# Substitutions in a minibinder against the PID domain of human Disabled homolog 1

The binder covered a surface of the human Disabled homolog 1 PID domain that ran from lysine- and arginine-bearing strands, past a loop phenylalanine, to a long helix carrying both leucines and charged side chains. The 71-residue binder met this surface with an acidic N-terminal tail, two helices and the loop between them. All structures and binding outcomes described here were computed rather than measured.

Target sequence: KGEGVRYKAKLIGIDEVSAARGDKLCQDSMMKLKGVVAGARSKGEHKQKIFLTISFGGIKIFDEKTGALQHHHAVHEISYIAKDITDHRAFGYVCGKEGNHRFVAIKTAQAAEPVILDLRDLFQLIYELKQREELEKKAQKDKQCEQAVYQTIL

Starting binder sequence: DDDDSPEEMLAYKREFLESKRSLHARLAALLREIEASGKYSQKVLRNTRKMLRRMARTMKQIEREIAEALN

Here is the predicted structure of the unmutated complex.
Amino acid sequence: KGEGVRYKAKLIGIDEVSAARGDKLCQDSMMKLKGVVAGARSKGEHKQKIFLTISFGGIKIFDEKTGALQHHHAVHEISYIAKDITDHRAFGYVCGKEGNHRFVAIKTAQAAEPVILDLRDLFQLIYELKQREELEKKAQKDKQCEQAVYQTIL
Amino acid sequence: DDDDSPEEMLAYKREFLESKRSLHARLAALLREIEASGKYSQKVLRNTRKMLRRMARTMKQIEREIAEALN
């Protein structure tokens, strides 16, 4: 089935946030979203069931009932991954660009810590691979330039 | 409230295990490639090995949970 590790979860919510990172920022946003969820729960509404995939393509969130892709955030769009210090089955991440950051809060079916560790480790590896790839592209361009200069001098 | 049944959780654990095995296999192959290349720091290699070991432990734990649910 789809690429990446698949986690059963529920979406707590998505909140606009003022910065790309920070534990306090994320914890405040998590508590805000959980307050909204608590209000909705008192009216008989439930969190959206989702599955979340973690892959080289970043994070994808699918609606569990329909299978429809609802959110996709590439690795470079994700700036911070935060634990919820009050709930071992909750975490979130900050995504987006300068001036348009969002915190995505997730309730996991099992403990959140393995998900957080997988995300952090995989994304760090992807960053290292991309840095190496960029260095190789620059070296190839420099080699082509050197050959052109050499031919011109001769 | 709308928690999954034991059967639904078992199905999820099987899908999770398969997806984790697939990513683990891809990462193990990638590690062999980057080791052979000589282009990456020992930190990158060490961190990748650590990640693979953690994933393997998780897979074994889920395997045990699936086996227990079938008893």
């Amino acid at each position: 089935k789809g690429e990446g590790v698949r986690y059963k979860a529920k979406l707590i919510g998505i909140d606009e946030v003022s910065a790309a990172r920070g534990d306090k920022l994320c914890q405040d946003s998590m508590m805000k979203l959980k307050g909204v969820v608590a209000g909705a729960r008192s009216k008989g509404e439930h969190k959206q069931k989702i599955f979340l995939t973690i892959s080289f393509g970043g994070i994808k969130i699918f609606d569990e009932k329909t299978g429809a892709l609802q959110h996709h955030h590439a690795v470079h769009e994700i700036s911070y991954i935060a634990k919820d210090i009050t709930d071992h089955r909750a975490f979130g991440y900050v995504c987006g660009k300068e001036g348009n950051h969002r915190f995505v809060a997730i309730k996991t079916a099992q403990a959140a810590e393995p998900v957080i560790l997988d995300l952090r480790d995989l994304f760090q590896l992807i960053y290292e691979l991309k840095q190496r790839e960029e260095l190789e592209k620059k070296a190839q361009k420099d080699k082509q330039c050197e050959q052109a200069v050499y031919q011109t001098i001769l | 409230d709308d928690d999954d049944s034991p059967e639904e959780m078992l199905a999820y654990k099987r899908e999770f295990l398969e997806s984790k095995r697939s990513l683990h296999a891809r990462l193990a192959a990638l590690l062999r490639e980057i080791e052979a290349s000589g282009k990456y720091s020992q930190k990158v290699l060490r961190n990748t090995r650590k990640m693979l070991r953690r994933m393997a432990r998780t897979m074994k734990q889920i395997e045990r949970e699936i086996a227990e649910a079938l008893n």

Each candidate was made from, and compared with, the best design up to that point, termed the baseline. Substituted positions always belong to the binder.

## Candidate 1: Y to W at position 40

In silico, this substitution lowered affinity, and it was not kept. Binder Y40, in the loop between the helices, lay against target L129 and R132. Tryptophan preserved those contacts and also reached target E128, but elsewhere binder L23 left target F56 and binder R54 lost its hydrogen bond to the target L117 backbone. The larger ring may have disturbed the seating of the helices.

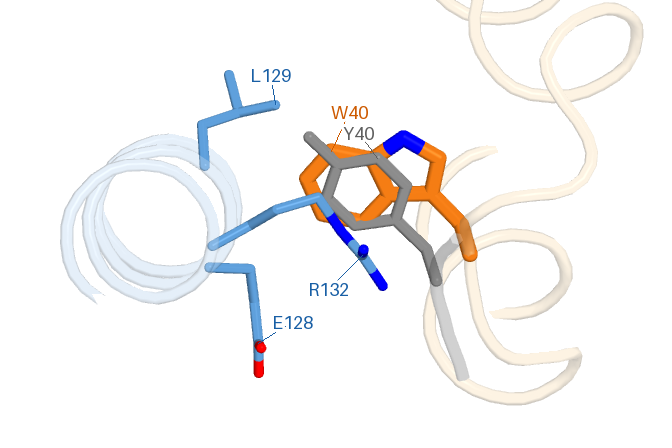
Y to W at position 40, with the old side chain in gray, the new one in orange and target E128, L129 and R132 in blue. Only one of the repeated predictions is pictured each time, with dashes for its possible hydrogen bonds; the text goes by what most predictions agree on, which may be fewer bonds.

## Candidate 2: Q to K at position 42, T to F at position 48, K to R at position 50

Introducing these second-helix substitutions reduced predicted binding, so the baseline stood. Positions 42 and 50 had no lasting target contact before or after. F48 rested on target L125, which threonine had only grazed, while binder L23 and V44 lost their packing with target F56 and E128, respectively. The added hydrophobic contact apparently did not offset the losses.

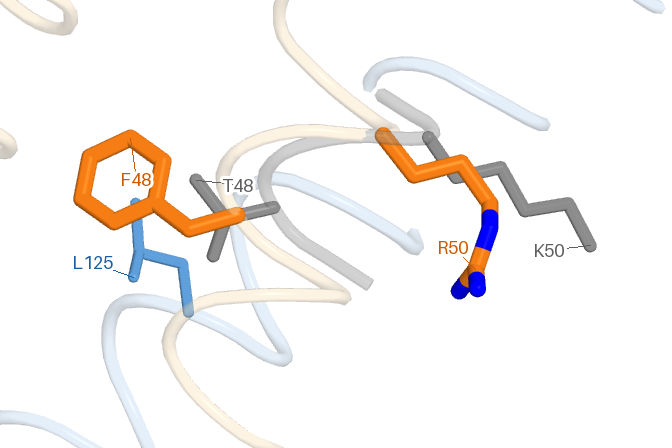
T to F at position 48 and K to R at position 50, shown with target L125.

## Candidate 3: Y to S at position 12, L to Y at position 23, R to D at position 54

This set fell far below the baseline in modelled binding and was dropped. In the first helix, S12 hydrogen-bonded to target Q110 but gave up the tyrosine's contacts with target Y7 and K8, and Y23 exchanged target F56 for G4. In the second helix, D54 lost the salt bridges to target D118 and D121 and placed a negative charge near D121. The binder also shifted. Repulsion and lost aromatic packing were both plausible causes.

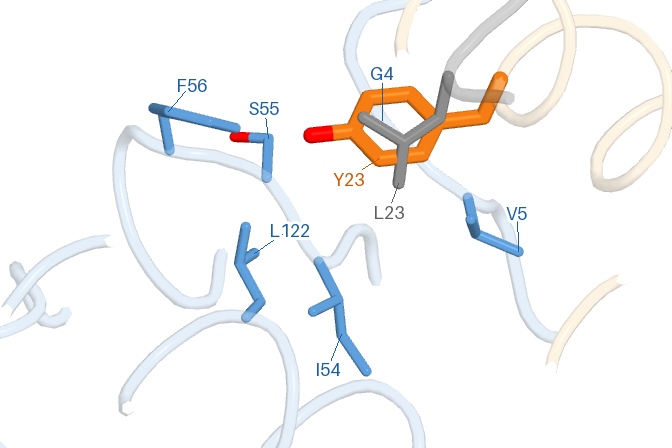
L to Y at position 23, with target G4, V5, F56 and L122.

## Candidate 4: D to W at position 4, V to H at position 44, M to R at position 51

According to the prediction, this variant bound far worse than the baseline, which was retained. W4 spread over target K8, A9, K10, K49 and A109 but lost the aspartate's salt bridges to K8 and K49. H44 added a hydrogen bond to target E128. R51 paired with the same glutamate and left target L122, against which methionine had packed. Losing charge pairing in the tail or nonpolar contact in the second helix could have outweighed these gains.

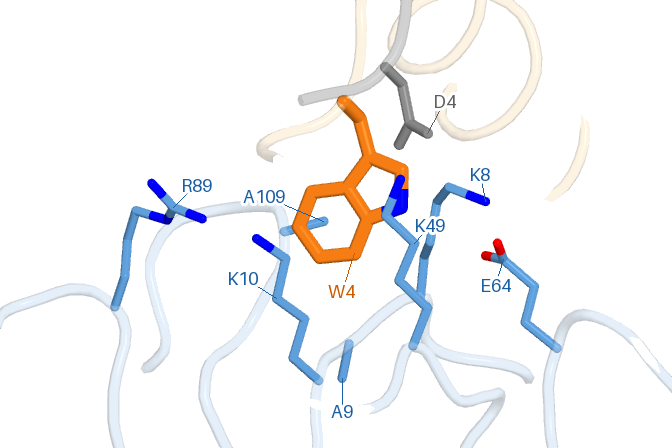
D to W at position 4, with target K8, A9, K10, K49 and A109.

## Candidate 5: D to F at position 1, E to Y at position 15, E to S at position 65

The computed effect on binding was neutral, and the set was not adopted. F1 left target R41 and H46 for a patch around target K8 and A109. Y15 replaced a salt bridge to target R6 with packing against it, and S65 lost a marginal contact with target Q110. New packing may have balanced the lost charge pairs.

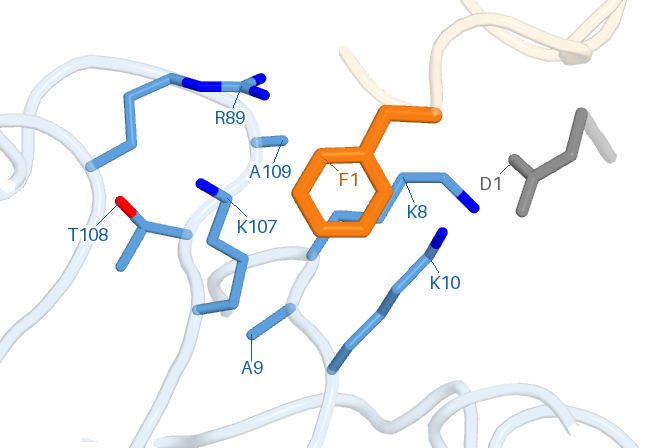
D to F at position 1, with the old binder overlaid on the new pose beside target K8, K10, K107 and A109.

## Candidate 6: F to N at position 16, K to Y at position 20, R to E at position 26

These first-helix substitutions improved predicted binding and were carried forward. N16 stayed against target Y7 and formed hydrogen bonds to the target K8 backbone and Q110, which a phenylalanine side chain could not supply. Y20 packed against and hydrogen-bonded to target D118, replacing the lysine's salt bridge. E26 lost the arginine's contact with target F56. The neutral polar groups may have suited this partly polar surface, but the binder also moved, and no substitution could be credited alone.

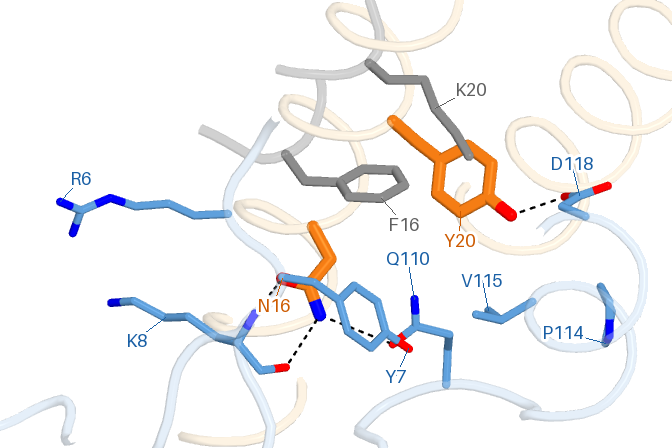
F to N at position 16 and K to Y at position 20, with target Y7, K8, Q110 and D118.

## Candidate 7: K to L at position 13, E to M at position 15, L to F at position 23

In silico, this set raised affinity, and it became the baseline. Binder L23 had rested only on target V5, whereas F23 also reached target G4, S55, F56 and L122. M15 traded a salt bridge to target K8 for packing with target R6 and F51, and L13 kept target Q110 but lost A109. Fuller nonpolar coverage was a likely explanation, although the substitutions came together and the pose changed again.

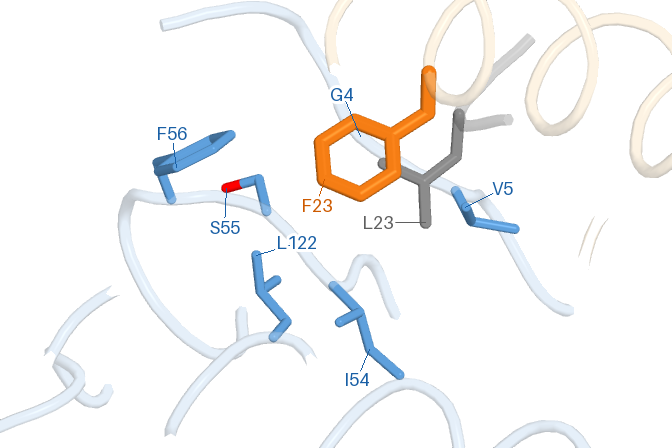
L to F at position 23, with target G4, V5, S55, F56 and L122.

## Candidate 8: D to G at position 1

Introducing glycine left predicted binding intact, and the baseline was unchanged. Binder D1 had leaned on target R41, while G1 only brushed target R41 and H46. The neighbouring binder D2 moved its backbone hydrogen bond from target K10 to K49, suggesting an adaptable tail that depended little on its first side chain.

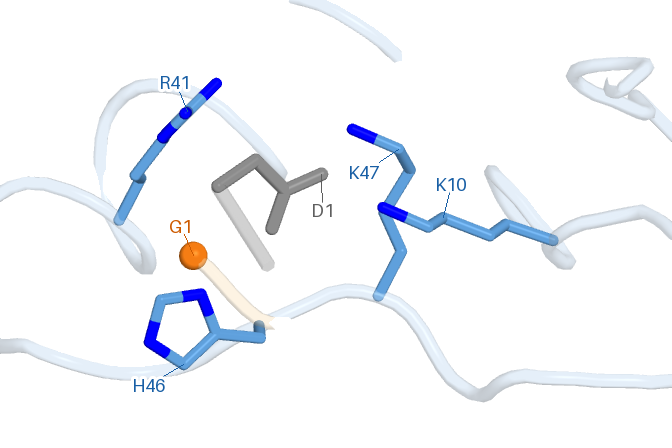
D to G at position 1, with target K10, R41, H46 and K47.

## Candidate 9: L to M at position 30, K to Y at position 39, E to L at position 65

This set roughly matched the baseline in modelled binding and was not kept. M30 retained target F56 and extended to target L129. In the loop, Y39 lost the salt bridge to target E136 but preserved the backbone hydrogen bond to target R132. L65 could not maintain the glutamate's hydrogen bond to target Q110. These changes may have cancelled, or each may have mattered little.

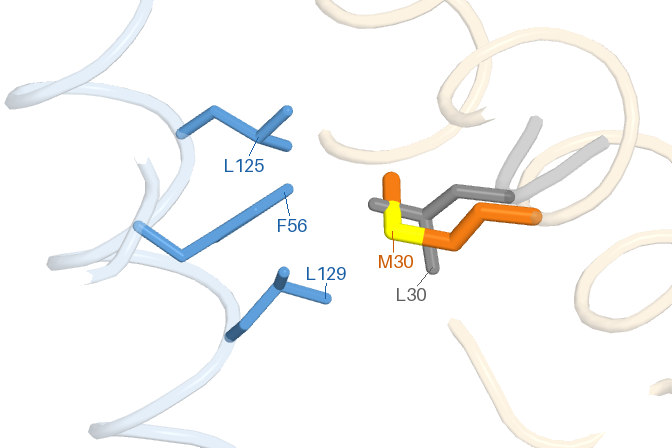
L to M at position 30, with target F56, L125 and L129.

## Candidate 10: Y to D at position 12

The variant was predicted to bind worse than the baseline, so tyrosine stayed. Binder Y12 had contacted target Y7, K8, A109 and Q110, with a hydrogen bond to Q110. Aspartate formed a salt bridge with target K8 but reached none of the others, and the binder shifted. The charge pair seemed a poor replacement for a ring spanning strand and loop.

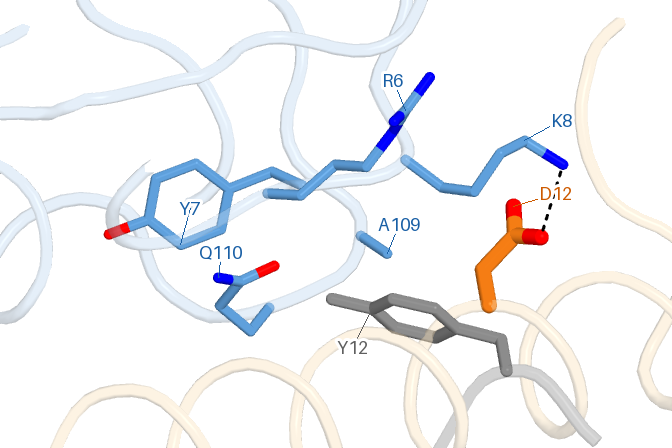
Y to D at position 12, with target Y7, K8, A109 and Q110.

## Candidate 11: T to R at position 58

This substitution was computed to stabilize binding slightly and was carried forward. Binder T58, in the second helix, had scarcely reached target P114. Arginine lay against that proline and hydrogen-bonded to target Q110, consistent with its greater length and polar tip. Binder Y12 lost its own hydrogen bond to target Q110, which may have limited the gain.

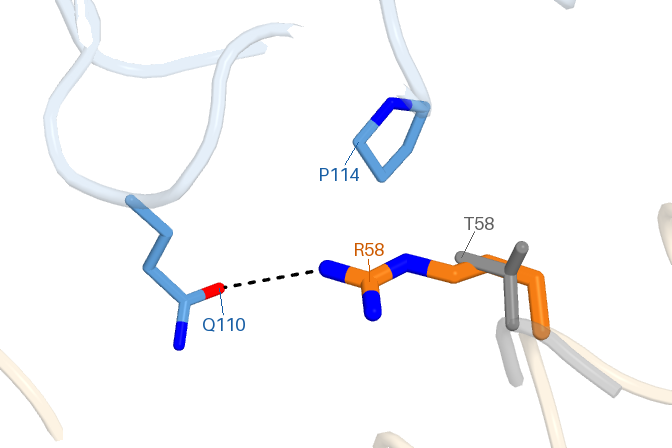
T to R at position 58, with target Q110 and P114.

## Candidate 12: M to F at position 55, R to V at position 58, E to L at position 65

These second-helix substitutions brought no clear change in predicted binding and were not adopted. F55 settled against target V5 and D118, which methionine had only skimmed. V58 and L65 both lost hydrogen bonds to target Q110, and V58 largely withdrew from target P114. The aromatic contact may have compensated, but F55 was not examined alone.

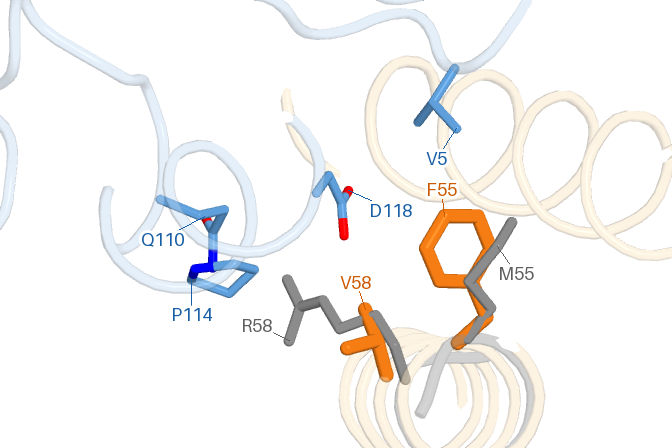
M to F at position 55 and R to V at position 58, with target V5, Q110, P114 and D118.

## Candidate 13: Y to D at position 12, with binder R58 present

In silico, aspartate lowered affinity on this baseline too, and it was discarded. D12 again paired with target K8 while losing target Y7, A109 and Q110. Here the tyrosine had no hydrogen bond to Q110 to lose, which suggested that its value lay mainly in packing.

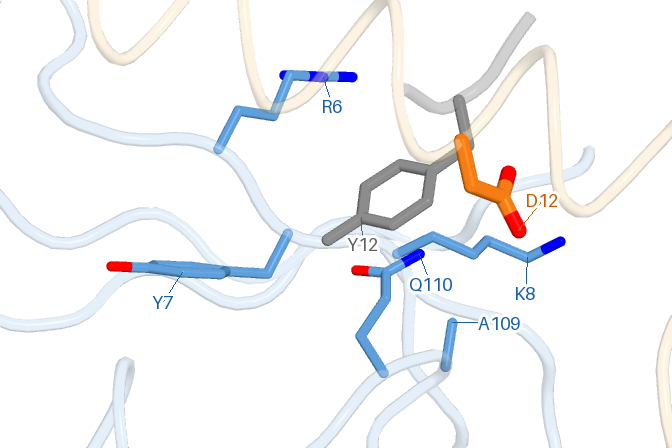
Y to D at position 12, shown beside target R6, Y7, K8, A109 and Q110.

## Candidate 14: K to E at position 39

Reversing this loop charge left expected binding about the same, and lysine was retained. E39 sat near the like-charged target E136, yet its backbone hydrogen bond to target R132 persisted. Together with candidate 9, this suggested that the side chain at position 39 contributed little.

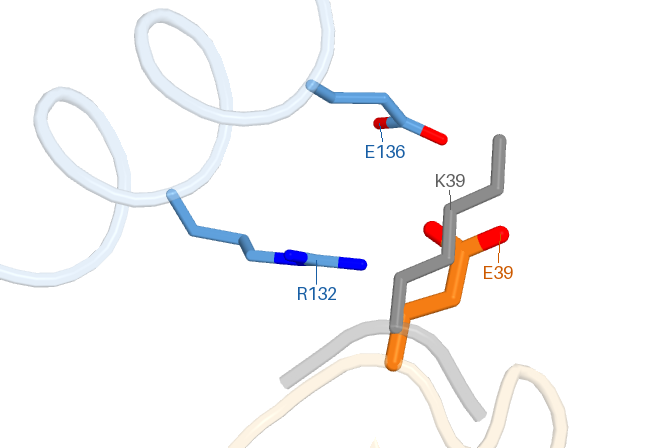
K to E at position 39, with target R132 and E136.

## Candidate 15: S to W at position 19

Tryptophan was on a par with the baseline in modelled binding and was not kept. Binder S19 had contacted target V5 and R6 and hydrogen-bonded to the R6 backbone. W19 lost that bond but covered target K1 through R6, along with T53. The wider contact brought no benefit, perhaps because a chain terminus offered little firm surface or because the lost bond offset it.

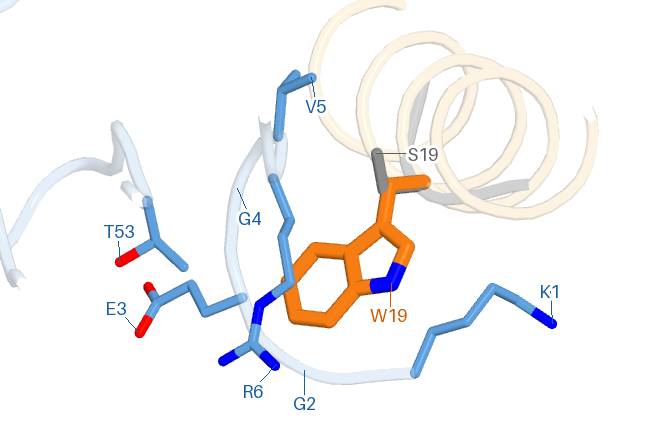
S to W at position 19, with target K1 through R6 and T53.

## Candidate 16: Y to L at position 12

According to the prediction, the leucine variant bound worse than the baseline, and it was rejected. L12 touched target K8 and F51 but no longer reached target Y7, A109 or Q110. As with aspartate, the link between strand and loop was lost, implying that hydrophobicity could not replace the ring's reach and shape.

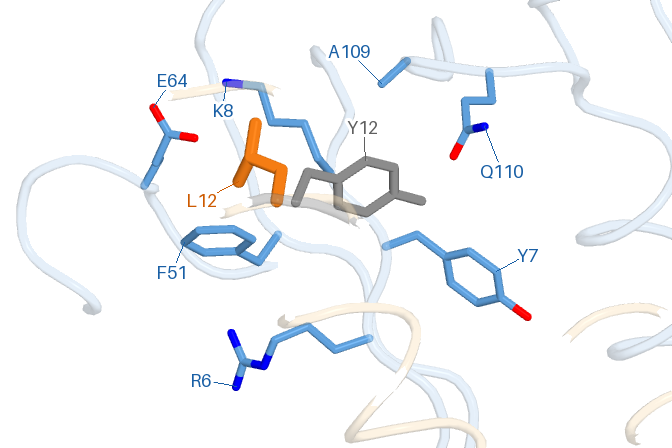
Y to L at position 12, with target Y7, K8, F51, A109 and Q110.

## The resulting design

Candidate 11 was the best design overall, with far better predicted binding than the start. It combined N16, Y20 and E26 from candidate 6 and L13, M15 and F23 from candidate 7 with R58.

Final binder sequence: DDDDSPEEMLAYLRMNLESYRSFHAELAALLREIEASGKYSQKVLRNTRKMLRRMARRMKQIEREIAEALN

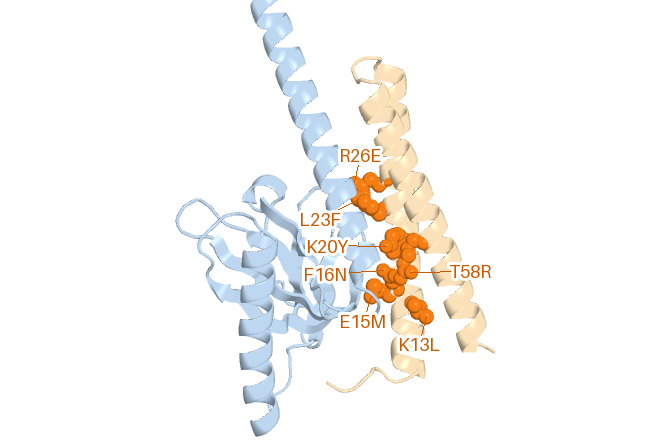
The whole final complex, with the target in pale blue, the binder in pale orange and side chains that differ from the start as orange spheres.

## What the predictions favored

The predictions favored a first helix with aromatic anchors. Binder Y12, the best supported by single substitutions, bridged target Y7 and K8 to A109 and Q110. Binder F23 covered target V5, F56 and L122, and binder Y20 hydrogen-bonded to target Y7 and D118. Nearby, nonpolar binder M15 met target R6 and F51, while the small polar binder residues N16 and S19 bonded to the target R6 backbone. Support for positions 15, 16, 20 and 23 came only from grouped substitutions.

Along the target's long helix, the favored binder placed R54 against acidic target D118 and D121, nonpolar M51 against target L122, and Y40 against target L129 and R132. A long hydrogen-bond donor at position 58, reaching target P114 and Q110, added slightly to predicted binding.

The predictions argued against aspartate or leucine at position 12 and tryptophan at position 40. Less directly, they disfavored an acid at position 54, arginine at position 51, phenylalanine at position 48 and tryptophan in place of binder D4, which paired with target K8. Positions 1, 19, 39 and 65 tolerated the substitutions tried, and a larger side chain touching more of the target did not reliably improve predicted binding.